The target is an acyl-CoA thioesterase from Micrococcales (the sequence may be one domain of it): MTADLTHVLTMWDGDEASRALGMEATVIEVDHAVVRMTVTAAMVNGHDIAHGGYLFTLADSTFALVCNSGGHPTVAAGADITFIAAARRGDVLVAQGWARASYGRSGLTDVTVTREADGAVIAEFRGRSRTLSSAPTRADEQL
The starting binder is a nanobody, and both chains are numbered sequentially as shown: DVQLVESGGGLVQPGGSLRLSCAASESIFRRSALAWYRQGPGEQRELVAVIYIRGGTNYADSVKGRFTISRDNAKNMVYLLMSNLRPEDTAVYYCNRESGPPWGQGTQVTVSS

Modelled complex:
């Protein structure tokens, strides 16, 4: 049977941050998501290079889809990104995210950002997630 | 694992209209961007229009303003409404998600003066 994706699809439909930046998901599956975003004039610095914060937001939005794809509310606990190549105005960026590990209520997700036109790797991202319990207790809140 | 079935093609005069339909399986309809592609005689397959999971759309420049992609989530259907058709729109039209193969049989659209 197909996994129940209702939670993650509802989350994505309500995500105004990703919508404002023109992000569109092309795949949302259990433990896997693909999101595309065009680098606009508003996203570039004075050298016509995409600001790293927008690359981080693209990768982070993709990570959120992946870690919420299991159907339980899950939040970011931390992330790191490595910027590998410049992206420029008009580039279409593709973020592909995969779950890598799950341990307790924690997870690791990798996201690779590439330029659609030539496949060049723009950035690599790893997110650390925490799944929220449906009935939180004081003891669970510290992590 | 997606079954995508195209229909609605036919012979039409220049300037005419036609609506293509794509039936997708329930299991992936709402979790994938869905697109129409076309391939004319001797040509490479090209993207025509895409509809994303939350309703955004994008079109090839050659069809912008003439074609409209839409979907009916209740029926798991994607449509391509083609208006003001031209001879160069003659092609086999395919519905697919952006993952590539497998391709369906497609539906032939012929615009003949």
């Amino acid at each position: 049977m197909t996994a129940d994706l209702t939670h993650v699809l509802t989350m994505w439909d309500g995500d105004e941050a990703s919508r404002a930046l023109g992000m569109e998901a092309t795949v949302i599956e259990v433990d896997h998501a693909v999101v595309r975003m065009t680098v606009t004039a508003a996203m570039v610095n004075g050298h016509d290079i995409a600001h790293g914060g927008y690359l981080f937001t693209l990768a982070d939005s993709t990570f959120a889809l992946v870690c919420n794809s299991g159907g339980h509310p899950t939040v970011a606990a931390g992330a790191d990104i490595t910027f590998i190549a410049a992206a420029r105005r008009g580039d279409v960026l593709v973020a592909q995210g995969w779950a890598r590990a799950s341990y307790g209520r924690s997870g690791l997700t990798d996201v690779t950002v590439t330029r659609e036109a030539d496949g060049a790797v723009i950035a690599e991202f790893r997110g650390r997630s925490r799944t929220l319990s449906s009935a939180p207790t004081r003891a669970d809140e510290q992590l | 694992d997606v079954q995508l079935v195209e229909s609605g093609g036919g012979l039409v005069q220049p300037g005419g209209s036609l609506r293509l339909s794509c039936a997708a399986s329930e299991s992936i309809f709402r979790r994938s961007a869905l697109a129409w592609y076309r391939q004319g005689p001797g040509e490479q397959r090209e993207l025509v229009a895409v509809i994303y999971i939350r309703g955004g759309t994008n079109y090839a420049d050659s069809v912008k303003g003439r074609f409209t992609i839409s979907r009916d989530n209740a029926k798991n259907m994607v449509y391509l409404l083609m208006s003001n058709l031209r001879p160069e729109d003659t092609a086999v039209y395919y519905c697919n998600r952006e993952s590539g193969p497998p391709w369906g049989q497609g539906t032939q659209v012929t615009v003949s003066s």
Everything below, structures and outcomes alike, is a computer prediction; no binding has been measured in an assay.

Problem: Would p.Ser27Phe/p.Ile53Thr make the binder better?

Solution: Probably not; it looks far worse. Ile53, in CDR2, packs against the target's Ala25, Thr26, Val27 and Ile28, and Thr53 keeps only light contact there. Phe27, in CDR1, adds a faint touch on Met1 and Thr2, where Ser27 had no steady contact. The binder's Arg54 also loses its salt bridge with Glu24. A likely reason is that the smaller, more polar threonine fills this greasy patch poorly. The starting design remains the current lead.

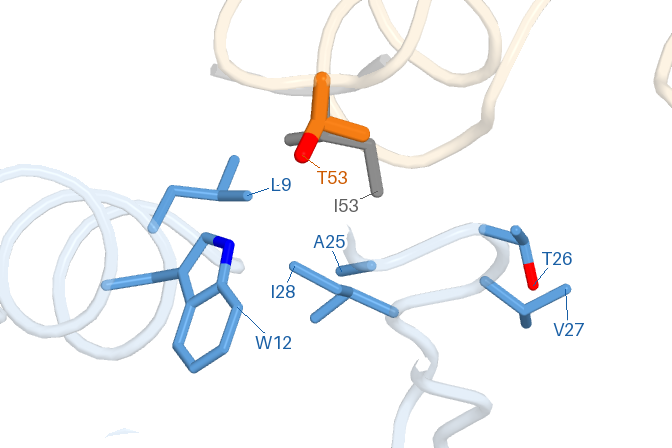
p.Ile53Thr in close-up, with the old side chain in gray, the new one in orange and target residues including Ala25, Val27 and Ile28 in blue. Only one of the repeated predictions is pictured each time, with dashes for its possible hydrogen bonds; a bond that most other predictions lack is treated as absent in the text.

Problem: We would like to know, if possible, whether the p.Ser27Val/p.Ser32Asp variant should be considered a downgrade from the current lead.

Solution: Yes, a large downgrade, by prediction. Both positions are in CDR1. In the lead, Ser27 has no steady partner and Ser32 only grazes the target's Thr26, so little contact was at stake. The model finds no placement it trusts for the variant, and the old contacts don't explain why. The lead stands.

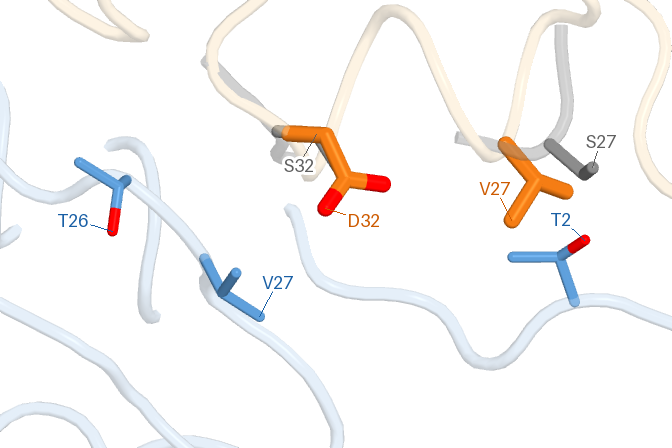
p.Ser27Val and p.Ser32Asp laid onto the earlier design's pose, with the target's Thr2, Thr26 and Val27.

Problem: Which direction does the affinity for the target move with p.Tyr52Arg/p.Ile53Phe?

Solution: Sharply downward, the model predicts. These CDR2 neighbors both work hard in the lead: Tyr52 packs on the target's Glu24, Thr26 and Arg36 and hydrogen-bonds to Arg36, while Ile53 covers the stretch from Ala25 to Ile28. The variant gets no reliable pose. Arg52 would bring a positive charge toward the target's own Arg36, which may be part of the trouble, though Phe53 could share the blame. The lead is unchanged.

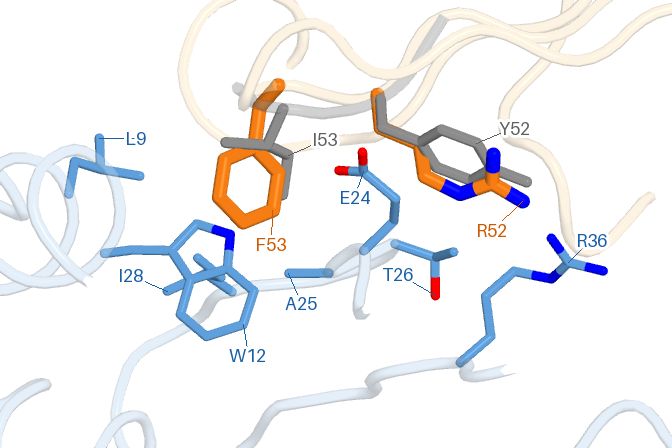
p.Tyr52Arg and p.Ile53Phe laid onto the earlier design's pose, with target residues including Glu24, Thr26, Ile28 and Arg36.

Problem: Would p.Tyr52Phe/p.Arg54Trp make the binder better?

Solution: Probably not; it looks far worse. Arg54, also in CDR2, is the lead's busiest residue. Its side chain hydrogen-bonds to the backbone of the target's Trp12, Asp15 and Met23 and to Ser18, and it forms a salt bridge with Glu24, despite sitting close to the like-charged Arg19. No dependable pose emerges for the variant. Tryptophan has no positive charge to offer Glu24, a plausible cause, but Phe52 changes at the same time. The lead stays put.

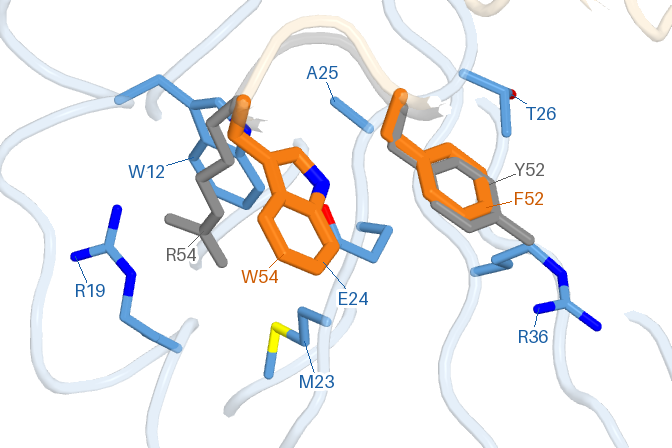
p.Tyr52Phe and p.Arg54Trp laid onto the earlier design's pose, with target residues including Trp12, Arg19, Glu24 and Arg36.

Problem: We would like to know, if possible, whether the p.Arg31Leu/p.Tyr52Leu variant should be considered a downgrade from the current lead.

Solution: Yes, and the predicted drop is large. Arg31, in CDR1, packs on the target's Leu5 and shares a backbone-to-backbone hydrogen bond with Ile28; Tyr52 holds Glu24, Thr26 and Arg36. The model can't place the variant with confidence. Leu52 has neither an aromatic ring nor a polar group to replace tyrosine's, which may matter, but the two mutations can't be separated here. The lead carries on.

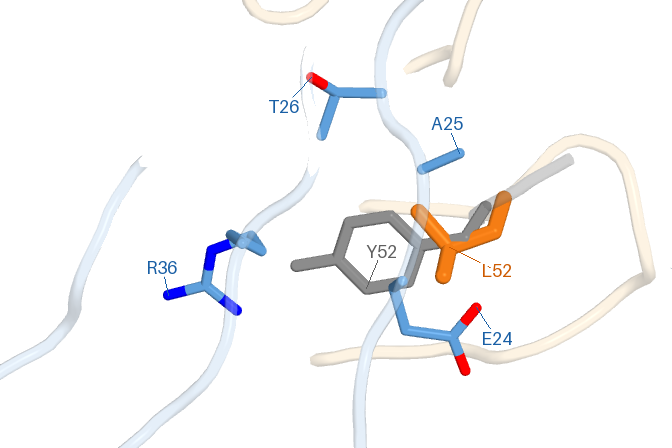
p.Tyr52Leu laid onto the earlier design's pose, with the target's Glu24, Ala25, Thr26 and Arg36.

Problem: Which direction does the affinity for the target move with p.Ala33Gln/p.Gly56His?

Solution: Downward, and by a lot, according to the prediction. Ala33, in CDR1, lies against the target's Thr26 and shares a backbone-to-backbone hydrogen bond with it. Gly56, in CDR2, has only slight contact with Glu24. Neither replacement yields a pose worth trusting. Both new side chains are much bigger, so crowding is a fair suspicion, especially at position 33. The lead is kept.

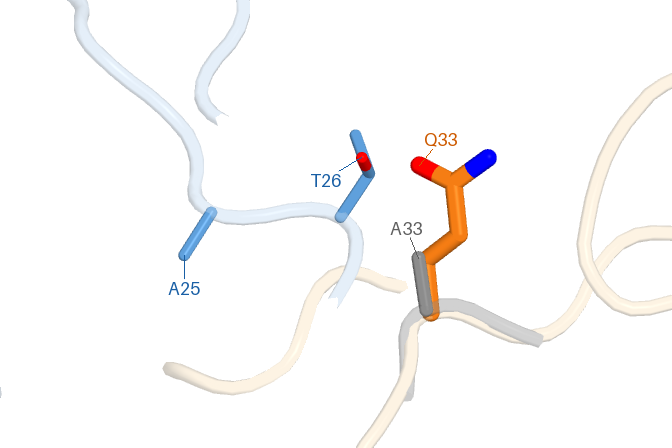
p.Ala33Gln in close-up, with the target's Ala25 and Thr26.

Problem: Would p.Tyr52Leu/p.Gly56Asp make the binder better?

Solution: Probably not; it looks far worse. Leu52 returns with a different partner, and again the model settles on no credible pose, so Tyr52's packing and its hydrogen bond to the target's Arg36 can't be counted on. Asp56 would also put a negative charge near the target's Glu24, where Gly56 made only light contact. That repulsion may contribute. The lead holds.

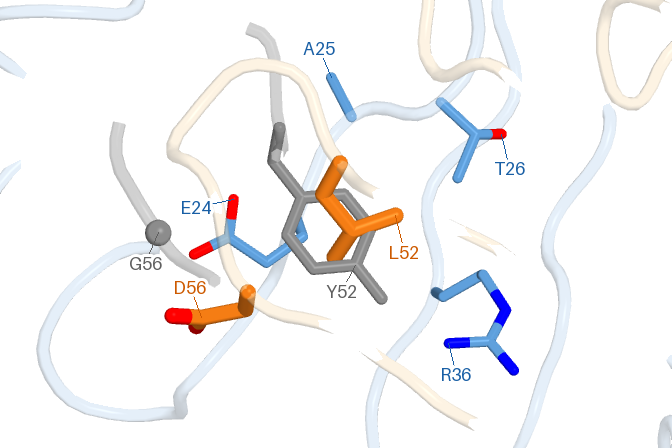
p.Tyr52Leu and p.Gly56Asp in close-up, with the target's Glu24, Ala25, Thr26 and Arg36.

Problem: We would like to know, if possible, whether the p.Arg30Ile/p.Ser32Pro/p.Gly56Ser/p.Asn58Leu variant should be considered a downgrade from the current lead.

Solution: Yes, a large one, as modelled. None of the four replaced residues does much in the lead: Arg30 brushes the target's Leu9, Ser32 Thr26 and Gly56 Glu24, while Asn58 has no steady contact. Even so, the variant has no trustworthy pose. Proline is unusually rigid and may upset the shape of CDR1, but with four mutations at once that is only a guess. The lead remains.

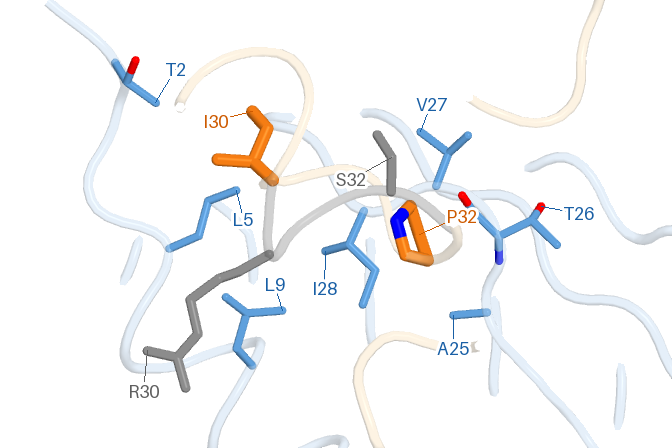
p.Arg30Ile and p.Ser32Pro laid onto the earlier design's pose, with target residues including Leu5, Leu9, Thr26 and Val27.

Problem: Which direction does the affinity for the target move with p.Tyr52Phe/p.Gly56Leu?

Solution: Far downward, by prediction, and this time there are contacts to read. Phe52 still packs on the target's Glu24 and Thr26, but the hydrogen bond to Arg36 is gone, as expected when tyrosine's hydroxyl is removed. The binder's Glu98, in CDR3, picks up a salt bridge with Arg36, and Leu56 now packs on Glu24. Arg54 loses its packing on Ser18. The gains evidently don't compensate, and the lead is retained.

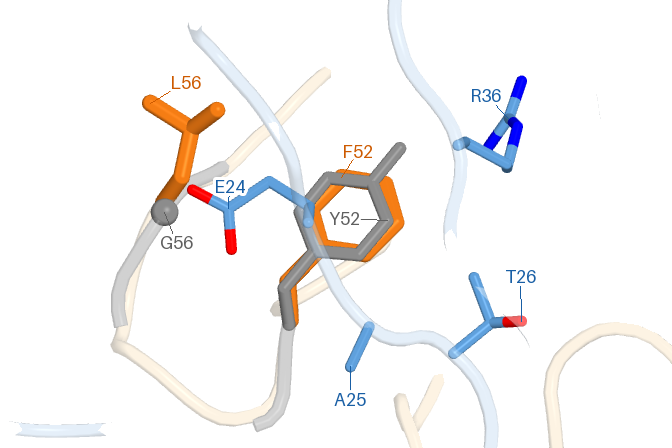
p.Tyr52Phe and p.Gly56Leu in close-up, with the target's Glu24, Ala25, Thr26 and Arg36.

Problem: Would p.Ala33Arg/p.Ile53Arg/p.Asn58Arg/p.Glu98Asp make the binder better?

Solution: Probably not; it looks far worse. Ala33 and Ile53 both sit snugly on the target's strand around Thr26, while Asn58 and Glu98 contribute little. The model offers no convincing pose with these replacements. Long, charged arginines are a poor match for a spot held by a small alanine and a greasy isoleucine, which probably hurts, though the set can't be untangled. The lead is the same as before.

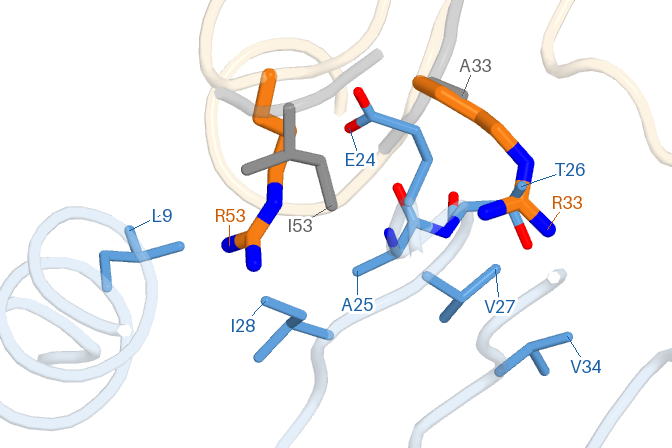
p.Ala33Arg and p.Ile53Arg laid onto the earlier design's pose, with target residues including Ala25, Thr26, Val27 and Ile28.

Problem: We would like to know, if possible, whether the p.Arg31Asp/p.Ser32Thr variant should be considered a downgrade from the current lead.

Solution: Yes, a clear downgrade is predicted, though the contacts look healthy. Asp31 still packs on the target's Leu5 and keeps the backbone-to-backbone hydrogen bond with Ile28. Thr32 even gains a hydrogen bond from its side chain to the backbone of Thr26. The contacts therefore don't explain the loss; the switch from positive to negative charge, with the target's Glu29 nearby, is one possibility. The lead doesn't change.

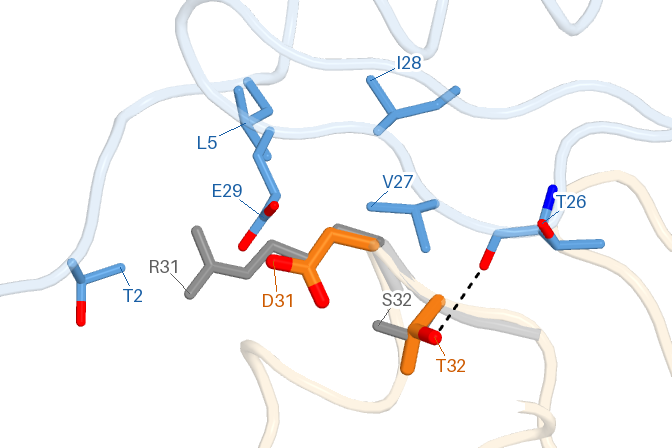
p.Arg31Asp and p.Ser32Thr in close-up, with target residues including Leu5, Thr26, Ile28 and Glu29.

Problem: Which direction does the affinity for the target move with p.Arg31Lys/p.Ser32Asn?

Solution: Upward, the model predicts, by a clear margin. Lys31 keeps both the packing on the target's Leu5 and the backbone-to-backbone hydrogen bond with Ile28, and it keeps the positive charge. Asn32 touches Val27 as well as Thr26, but only lightly. These small differences hardly account for the gain, and neither mutation can claim it alone. Both are carried forward, and this candidate becomes the current lead.

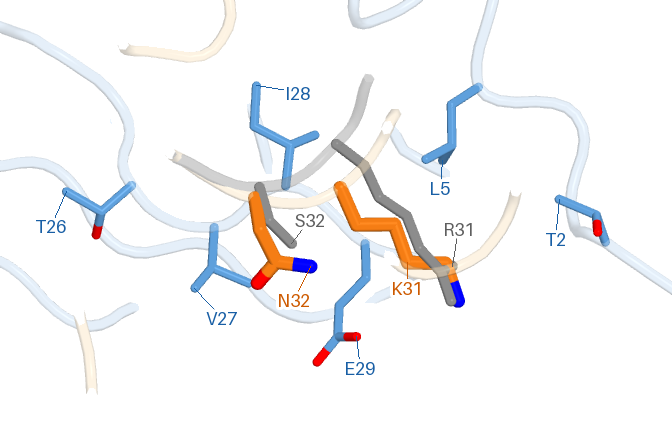
p.Arg31Lys and p.Ser32Asn in close-up, with target residues including Leu5, Thr26, Val27 and Ile28.

Problem: Would p.Arg30Tyr/p.Lys31Ser/p.Asn32His/p.Ile53Met make the binder better?

Solution: Probably, yes, and clearly so. Tyr30 packs on the target's Leu9, which Arg30 only skimmed. His32 packs on Val27 and Glu29 and hydrogen-bonds to Glu29, well beyond what Asn32 managed. Met53 keeps the greasy contacts from Ala25 to Ile28. Ser31 gives up the packing on Leu5 but retains the backbone bond to Ile28. The fuller CDR1 contact likely helps, though the credit belongs to the group. All four mutations are carried forward in the new current lead.

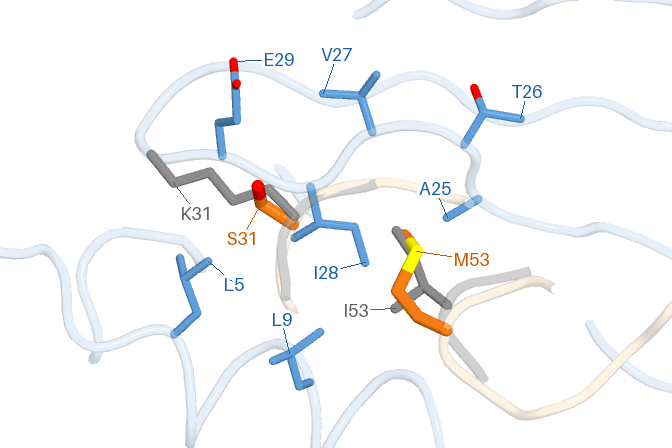
p.Lys31Ser and p.Ile53Met in close-up, with target residues including Leu5, Ala25, Val27 and Ile28.

Problem: We would like to know, if possible, whether the p.Tyr30Asn/p.Gly56Ala variant should be considered a downgrade from the current lead.

Solution: No, essentially a lateral move, by prediction. Asn30 still packs on the target's Leu9. Ala56 now packs on Glu24, as does Arg54, but His32 loses its hydrogen bond to Glu29. The gains and the loss may roughly cancel. With no improvement, neither mutation is adopted, and the lead keeps Tyr30 and Gly56.

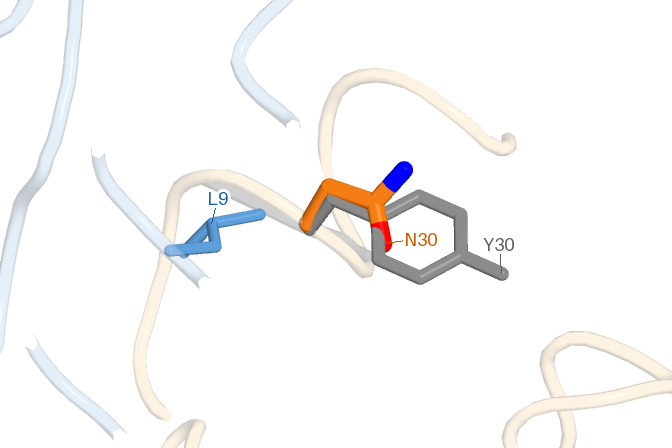
p.Tyr30Asn in close-up, with the target's Leu9.

Problem: Which direction does the affinity for the target move with p.Ala33Thr/p.Tyr52Gln?

Solution: Steeply downward, on the model's reckoning. Ala33 still has its packing and backbone bond at the target's Thr26, and Tyr52 still packs on Glu24 and Thr26 and hydrogen-bonds to Arg36. The variant has no pose firm enough to show what survives. Gln52 is polar but lacks the aromatic ring, and Thr33 is bulkier than alanine; either could be responsible. The lead is untouched.

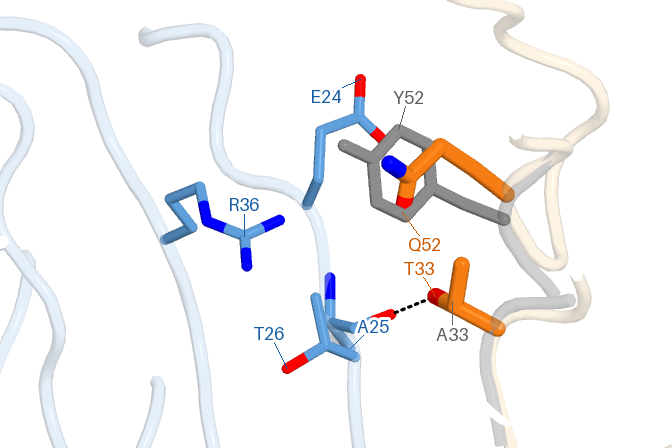
p.Ala33Thr and p.Tyr52Gln in close-up, with the target's Glu24, Ala25, Thr26 and Arg36.

Problem: Would p.Ala33His/p.Arg54Gln make the binder better?

Solution: Probably not; it looks far worse. Glutamine can still hydrogen-bond, but it is uncharged, so Arg54's salt bridge with the target's Glu24 can't be replaced in kind. His33 meanwhile puts a ring where a small alanine sat against Thr26. The model reaches no firm pose, and either change may be at fault. The lead stays.

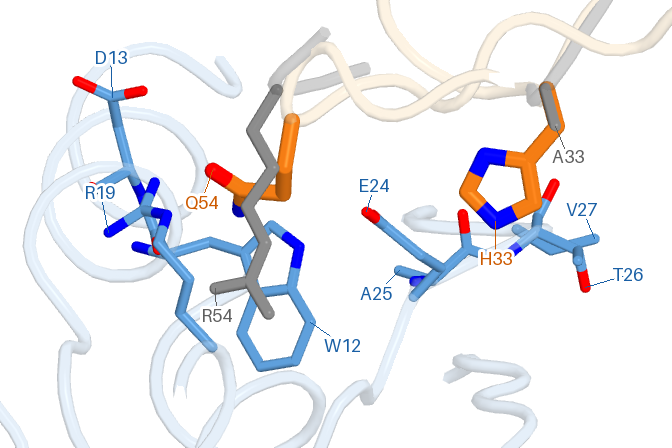
p.Ala33His and p.Arg54Gln laid onto the earlier design's pose, with target residues including Trp12, Arg19, Glu24 and Thr26.

Problem: We would like to know, if possible, whether the p.Ala33Val/p.Tyr52Asp/p.Arg54Lys/p.Gly56Ser variant should be considered a downgrade from the current lead.

Solution: Yes, a large downgrade, as computed. Lys54 keeps the positive charge, yet the variant still lacks a believable pose. Asp52 is a strong suspect: it swaps an aromatic ring for a negative charge beside the target's Glu24. Val33 and Ser56 change too, so the blame can't be assigned. The lead is not replaced.

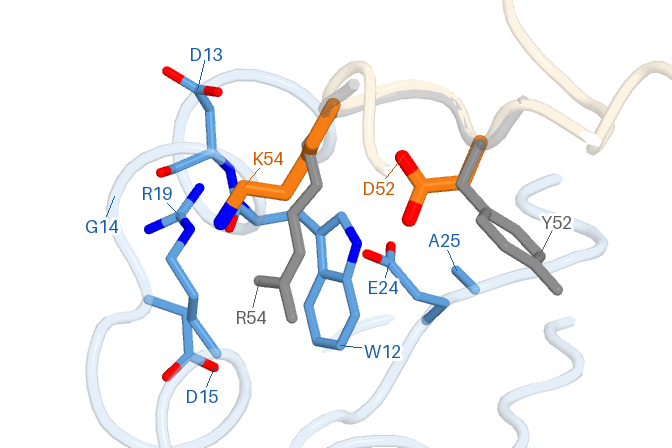
p.Tyr52Asp and p.Arg54Lys laid onto the earlier design's pose, with target residues including Trp12, Asp15, Arg19 and Glu24.

The best design overall is the current lead, which differs from the start by p.Arg30Tyr/p.Arg31Ser/p.Ser32His/p.Ile53Met and is predicted to bind far better: DVQLVESGGGLVQPGGSLRLSCAASESIFYSHALAWYRQGPGEQRELVAVIYMRGGTNYADSVKGRFTISRDNAKNMVYLLMSNLRPEDTAVYYCNRESGPPWGQGTQVTVSS

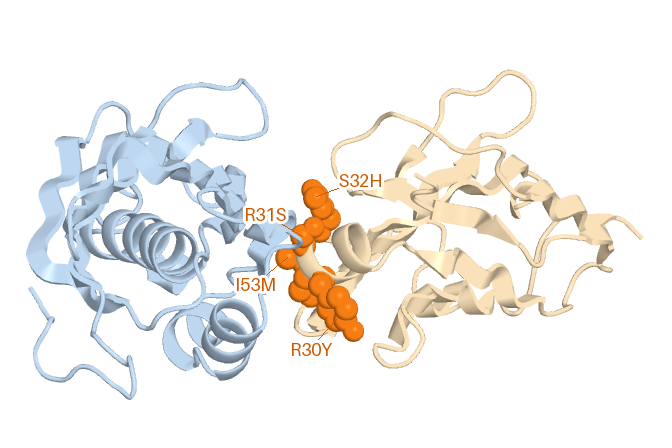
The whole final complex, with the target in pale blue, the binder in pale orange and the side chains that differ from the start as orange spheres.

What does this target want from a binder? The predictions favor a CDR2 built on three anchors. Position 52 wants tyrosine, whose ring packs on the target's Glu24 and Thr26 while the side chain hydrogen-bonds to Arg36; every replacement tried there came in a far weaker candidate. Position 53 wants a flexible, greasy side chain, isoleucine or methionine, against Ala25 to Ile28. Position 54 wants arginine, for Glu24 and the surrounding backbone; even lysine appeared only in a failing combination.

In CDR1, position 33 seems best left as alanine, since all five larger residues tried there belonged to far weaker candidates. Position 32 looks good as histidine, reaching Val27 and Glu29. Position 31 tolerates arginine, lysine or serine, perhaps because its key hydrogen bond comes from the backbone, while aspartate is best avoided. Position 30 can pack on Leu9 as tyrosine or asparagine. Position 56 contributes little, and alanine there looks harmless. Most of these mutations were tried together, so each lesson is a lean, not a proof.